Biochemist: The target is the EcoEI R protein C-terminal domain-containing protein: MVVNIESKSKAFLFDWKLSWKYFEKYMKQKEGVRGNAKVREQILAFVRRVLNDNKLRFITRADIPKVESVLKESAGENPFFQKASKLFVNFLNHYLE

The starting binder is a nanobody: QVQLQESGGGLVQPGGSLRLSCAASGLTISDYSASWYRQAPGKERELVATTSPDGDDTQYADSVKGRFTISRDNAKNTVSLQMNSLKPEDTAVYYCNLVRATPRGPINYWGQGTQVTVSS

Folding the sequences together gives this model.
Amino acid sequence: MVVNIESKSKAFLFDWKLSWKYFEKYMKQKEGVRGNAKVREQILAFVRRVLNDNKLRFITRADIPKVESVLKESAGENPFFQKASKLFVNFLNHYLE
Amino acid sequence: QVQLQESGGGLVQPGGSLRLSCAASGLTISDYSASWYRQAPGKERELVATTSPDGDDTQYADSVKGRFTISRDNAKNTVSLQMNSLKPEDTAVYYCNLVRATPRGPINYWGQGTQVTVSS
Repeated sequence: MVVNIESKSKAFLFDWKLSWKYFEKYMKQKEGVRGNAKVREQILAFVRRVLNDNKLRFITRADIPKVESVLKESAGENPFFQKASKLFVNFLNHYLE
Repeated sequence: QVQLQESGGGLVQPGGSLRLSCAASGLTISDYSASWYRQAPGKERELVATTSPDGDDTQYADSVKGRFTISRDNAKNTVSLQMNSLKPEDTAVYYCNLVRATPRGPINYWGQGTQVTVSS
């Protein structure tokens, strides 16, 4: 029995520990962050810490609102981390589309 | 050619146990996160359990925690789901799923499913 199903609309899984390199690649294509490795490293460190602290390794499309919520809580009023949060949520919507 | 074949479904009384197995061919499962999903009539397919490629992280839906155990045997290219203390609400078609990241998004492979029926 042969079943190959590729669909971006339902029940997709993002394992961030194995796929973080695609987020870094995404950032290298974005103005404001593409040319600054130190900024990208800081964004990666922030996102990784928040995901680890919240035990969010396996992320489906349905989990995106929760991911956004915990990132916003951790960013607080810090404009840099607010930008990092938005960038990662945008990445997830793009990647899991 | 990739094939995922589920087995082990059936009819069981409440409180009973079943063990589902998913045999993969045409790929090496150690490169993939493995999951079991289920779909009851009239409901959306839902994630039941996930395990990382090496098996070091697992995650369960709240409704099955403490009752179901996902495991993988990368040497035998199989994924299993031990289901204990089964309830009528566990009645569904259960699907094996393998997923790997690519630059353009996740690629999923699905089995055709195996029916689990828990009769009250």

Where do they meet?

Structural biologist: All structures here are modelled, so every effect on binding is a prediction, not a measurement. Numbering runs sequentially along each chain, without an antibody scheme. The binder's CDR2 lies against target F58 and L18, with salt bridges to K17 and R57. CDR3 covers target F12, L13, Y22 and Y95. Binder S33 hydrogen-bonds to target D15, and framework Y37 to the backbone of target A11.

Biochemist: True or false: T51L/R104E would boost affinity.

Structural biologist: False; predicted affinity goes down. T51 in CDR2 only grazes target F58, as R104 in CDR3 does target Y95. The variant has no reliable pose, and such faint contacts don't explain the loss.

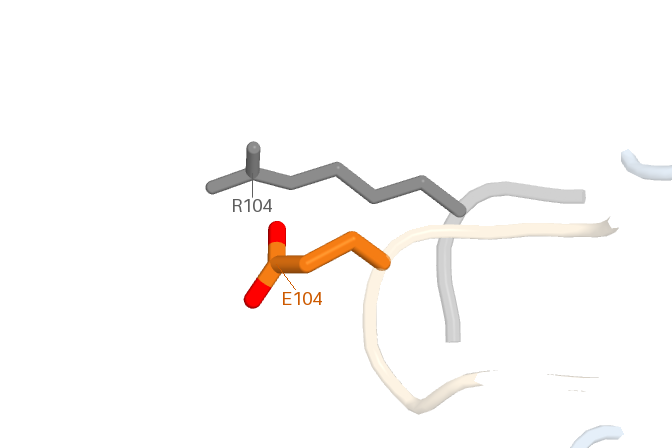
R104E laid onto the earlier pose, with the old side chain gray, the new one orange, and target residues, otherwise blue, too distant to draw. These views use one predicted model apiece and draw its polar contacts as dashes; the description keeps to bonds found in a majority of the models.

Biochemist: Does P53I/G105D favour binding or disfavour it?

Structural biologist: The model disfavours it. P53 rests on target L18 and G105 brushes target Y95, whereas the variant cannot be placed confidently. Replacing proline and glycine may reshape either loop.

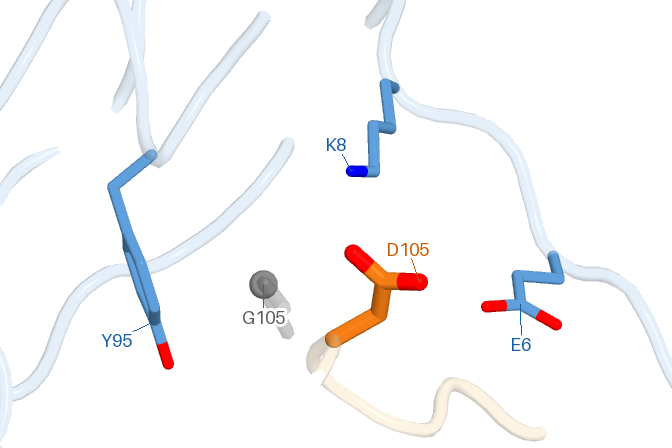
G105D laid onto the earlier pose, with target E6, K8 and Y95.

Biochemist: I'm curious whether A101Q holds the target more firmly.

Structural biologist: Yes, more firmly, by prediction. In CDR3, A101 simply leans on target Y22. Glutamine hydrogen-bonds to target S19 and Y95 and the backbone of L13 and D15, while packing against F14, D15 and S19. Its amide apparently reaches polar groups that a methyl cannot. This becomes the running best.

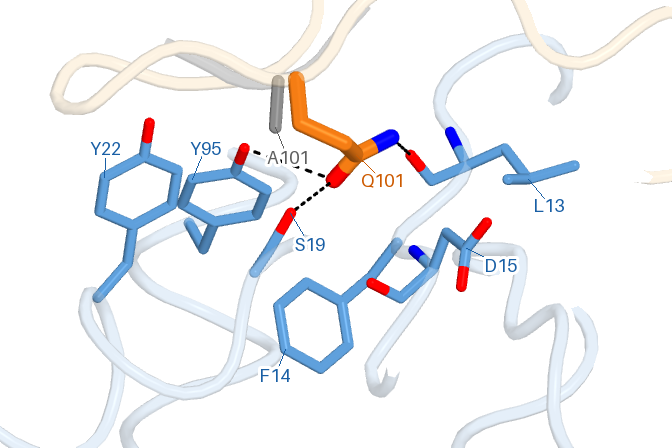
A101Q with target L13, D15, S19 and Y95.

Biochemist: Does S52D/Q101E leave binding intact?

Structural biologist: No, it severely impairs predicted binding, leaving no dependable pose. S52 sits against target F58. Glutamate at 101 cannot donate glutamine's hydrogen bonds, and either new acid might repel target D15.

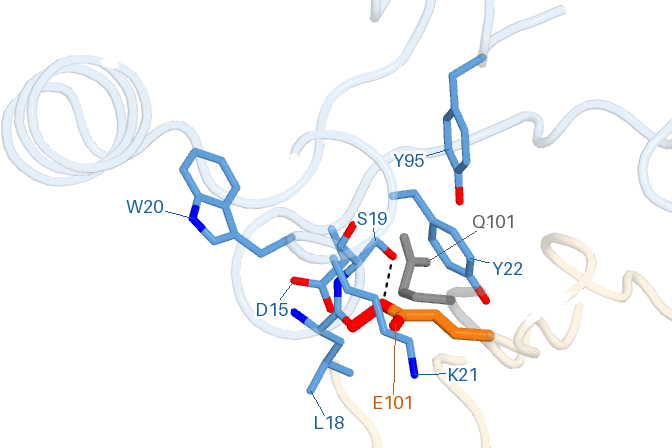
Q101E with target D15, S19 and Y95.

Biochemist: Does the P53V/T102R variant lose affinity?

Structural biologist: Yes, computed affinity falls. Valine keeps proline's contact with target L18, and arginine keeps threonine's backbone hydrogen bond to target Y95, so these contacts leave the drop unexplained.

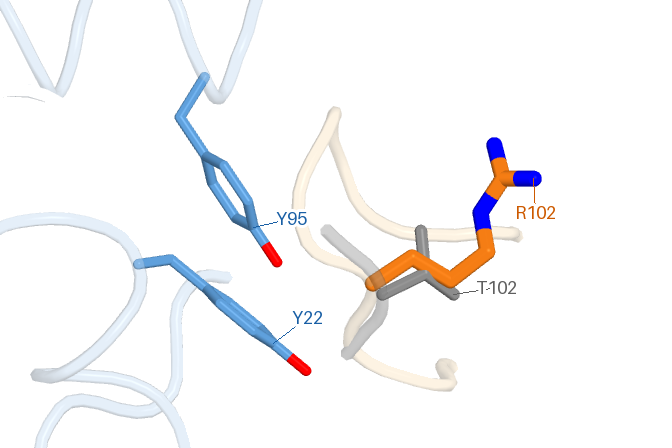
T102R with target Y22 and Y95.

Biochemist: Explain briefly how Y109P changes binding.

Structural biologist: It erodes predicted binding. Y109 in CDR3 has no steady target contact, and proline only skims target V3. The pose shifts: the binder's N-terminus gains contacts, but Q101 loses its bonds to the target backbone. Proline may constrain the loop's base unfavourably.

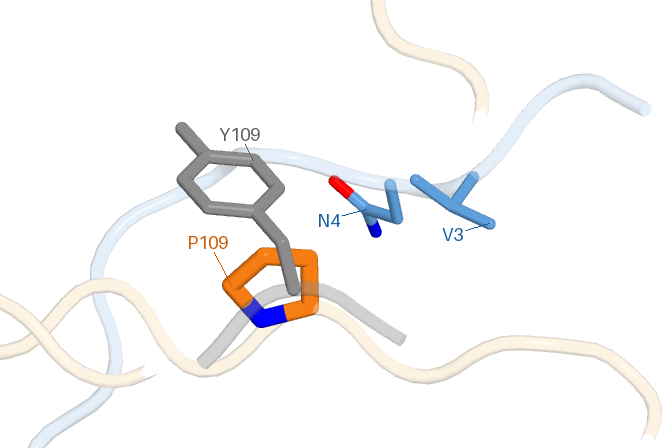
Y109P with target V3 and N4.

Biochemist: True or false: S52L would raise affinity.

Structural biologist: False; modelled affinity falls sharply, and no convincing pose remains. Serine fits against target F58, where there may be little room for anything larger. That would also fit the round containing S52D.

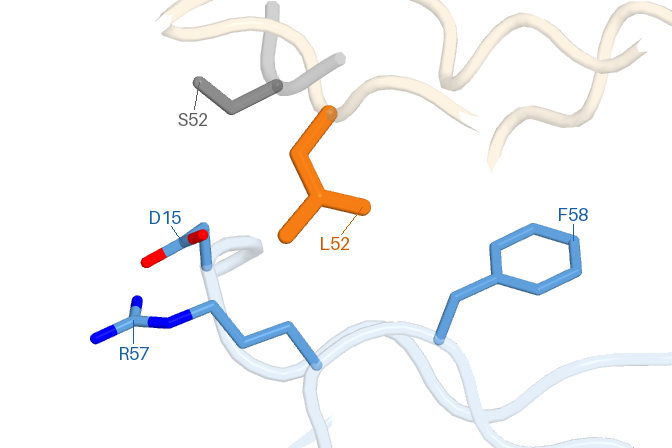
S52L with target D15, R57 and F58.

Biochemist: Is Q101S favourable or unfavourable?

Structural biologist: Unfavourable for predicted binding. Serine keeps a hydrogen bond to target S19 and touches Y22, but loses glutamine's bonds to L13, D15 and Y95 as the pose shifts. It seems too short to bridge them.

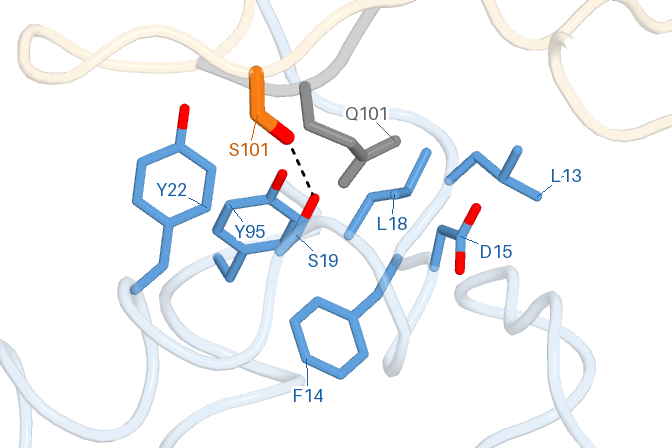
Q101S with target L13, D15, S19 and Y22.

Biochemist: I wonder whether T51S/N108R/Y109I grips more firmly than the running best.

Structural biologist: No, far less firmly in the model, with no trustworthy pose. Of the original residues, only N108 packs against the target, at A11 and F12. Arginine might crowd that loop, but this round doesn't isolate it.

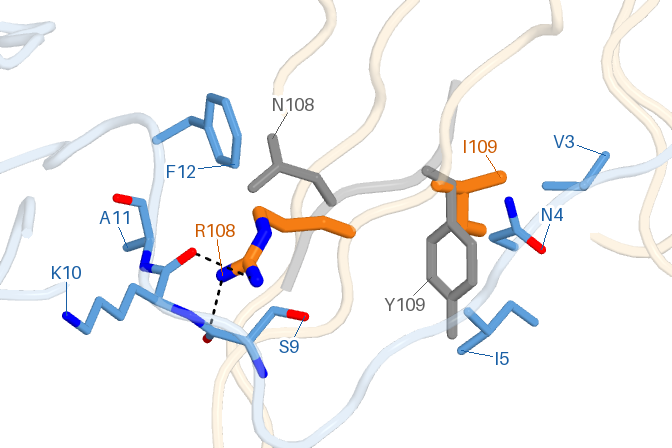
N108R/Y109I with target N4, K10, A11 and F12.

Biochemist: Does binding survive S33R/Y109F intact?

Structural biologist: No, predicted binding suffers badly, and the pose is uncertain. In the running best, S33 in CDR1 lightly touches target D15 and F58. Arginine could in principle pair with that aspartate, but may be too bulky. Y109F's share is unknown.

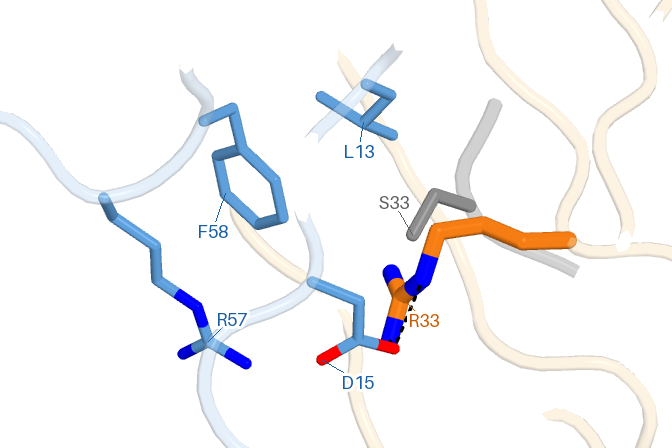
S33R with target D15, R57 and F58.

Biochemist: Does T102Y/P106W/N108M cost affinity?

Structural biologist: Yes, a large loss is predicted, without a reliable pose. T102's backbone bonds to target Y95, P106 nestles against target F12, Y95 and L96, and N108 meets target A11 and F12. Larger side chains may spoil this close CDR3 fit.

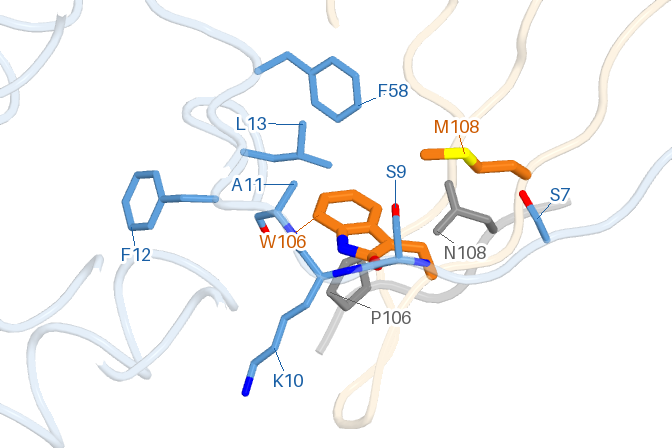
P106W/N108M with target A11, F12 and L13.

Biochemist: What does Q101I do to binding?

Structural biologist: It greatly weakens modelled binding, and the variant finds no clear pose. Isoleucine's branched hydrocarbon cannot replace glutamine's hydrogen bonds, and probably fits this polar spot worse than small alanine or serine.

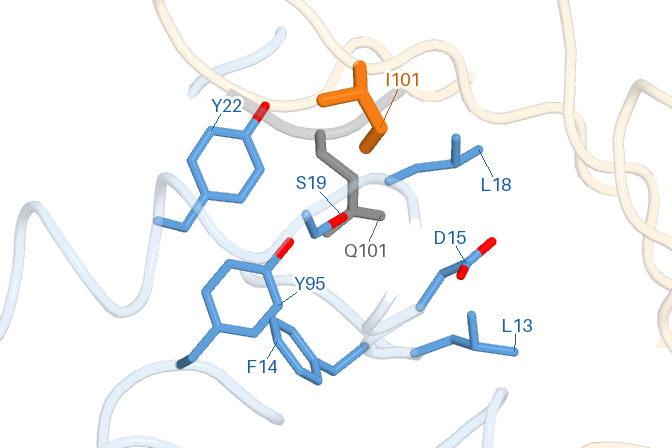
Q101I with target D15, S19 and Y95.

Biochemist: True or false: T50A/D57E would boost affinity.

Structural biologist: True, predicted affinity goes up. In CDR2, alanine retains threonine's packing against target F58, and glutamate retains the salt bridges to target K17 and R57 while leaving F58. Binder L47 gains contact with target T60, and P106 with target L13, though S52 loses F58. A smaller residue and a longer acid may let the surfaces settle better, but neither can be credited alone. Both join A101Q in the running best.

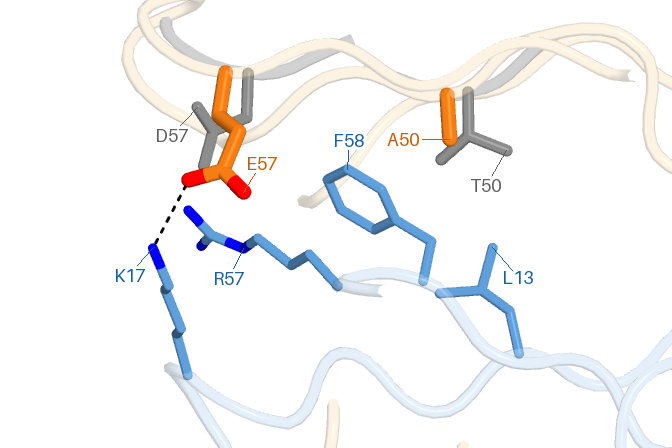
T50A/D57E with target K17, R57 and F58.

Biochemist: Does E57F/Q101W/G105I favour binding or disfavour it?

Structural biologist: It strongly disfavours predicted binding, and no pose is credible. Phenylalanine cannot form E57's salt bridges, tryptophan replaces Q101's amide with a bulky ring, and isoleucine may stiffen CDR3. Any could contribute.

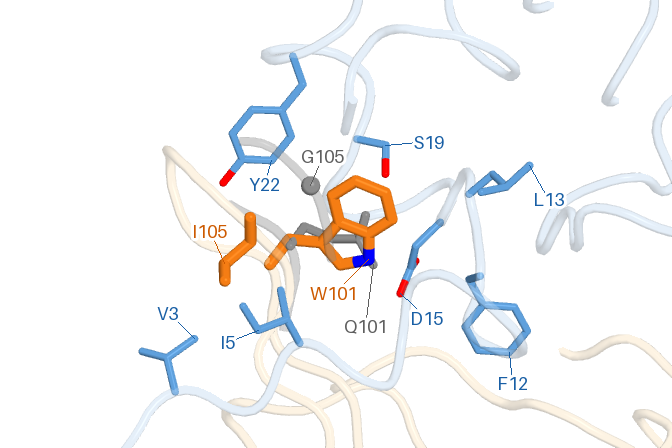
Q101W/G105I with target F12, D15, S19 and Y22.

Biochemist: I'm curious whether Q59R/Q101A/P103I binds more firmly than the running best.

Structural biologist: Yes, more firmly, the model predicts. In CDR2, Q59 hydrogen-bonds to the backbone of target R57 and F58; arginine keeps the F58 contacts and adds a salt bridge to target D63. A101 gives up glutamine's network but packs against target Y22 and Y95, its backbone bonding to S19. Position 103 trades packing against target Y22 for a backbone bond to K25. The pose shifts, moving binder Y37 from target A11 to F12.

Since glutamine earlier outperformed alanine, the other mutations plausibly compensate, though neither is isolated. All three carry forward.

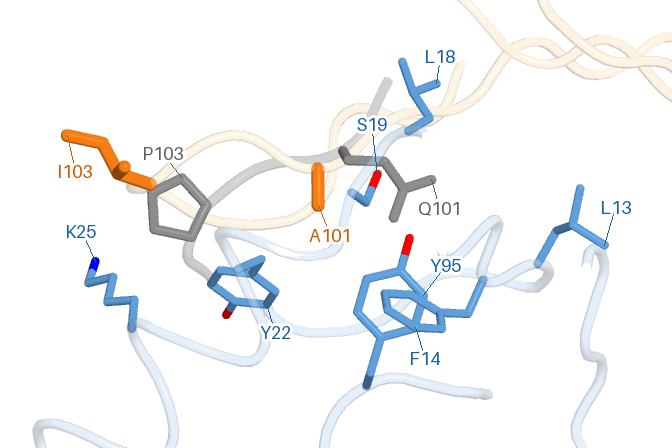
Q101A/P103I with target S19, Y22, K25 and Y95.

Biochemist: Does I107L leave binding intact?

Structural biologist: No, it impairs computed binding. This CDR3 residue swaps a glancing contact with target E6 for one with S7, too little to explain the result.

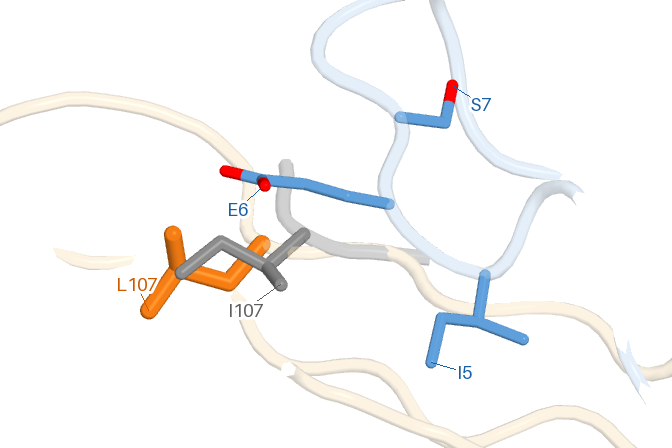
I107L with target I5, E6 and S7.

Biochemist: Does the S33L variant lose affinity?

Structural biologist: Yes, predicted affinity drops steeply. Leucine packs against target L13, D15 and F58 but forfeits serine's hydrogen bond to D15. Despite gains elsewhere, binder Y37 loses its bond to target F12, V99 its contact with L13, and R100 its contact with L18. Covering a charged group with hydrocarbon is probably costly.

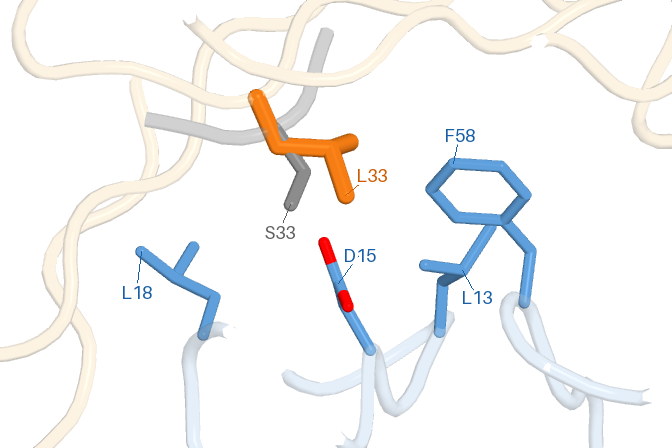
S33L with target L13, D15 and F58.

Biochemist: Which design is best overall?

Structural biologist: The one carrying T50A/D57E/Q59R/P103I, with position 101 back at alanine. It is predicted to bind far better than the start, through a confidently modelled interface: QVQLQESGGGLVQPGGSLRLSCAASGLTISDYSASWYRQAPGKERELVAATSPDGDETRYADSVKGRFTISRDNAKNTVSLQMNSLKPEDTAVYYCNLVRATIRGPINYWGQGTQVTVSS

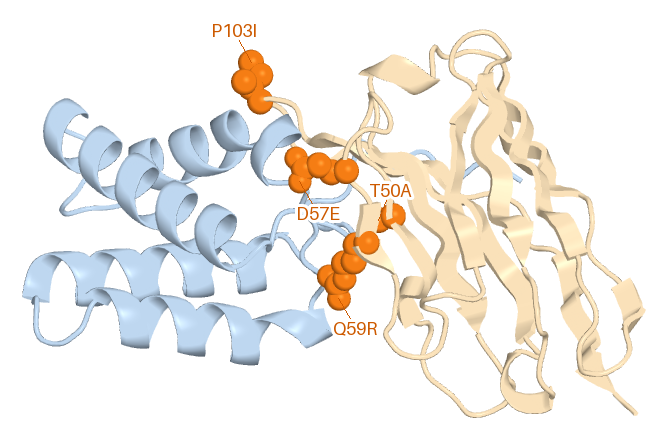
The final complex, with the target pale blue, the binder pale orange and side chains that differ from the start as orange spheres.

Biochemist: What does this target want from a binder?

Structural biologist: The predictions favour complementary charges around target F58: glutamate at binder 57 for target K17 and R57, and arginine at binder 59 for target D63. Nearby they favour small binder residues: alanine at 50, serine at 52, and serine at 33 to hydrogen-bond with target D15. Binder Y37, P53 and P106 supply packing against target F12, L18 and Y95, respectively.

At binder 101, they favour glutamine's hydrogen bonds in the earlier pose, or alanine against target Y22 and Y95 when R59 and I103 accompany it. They argue against bulk at 33 or 52, isoleucine or serine replacing glutamine at 101, leucine at 107 and proline at 109.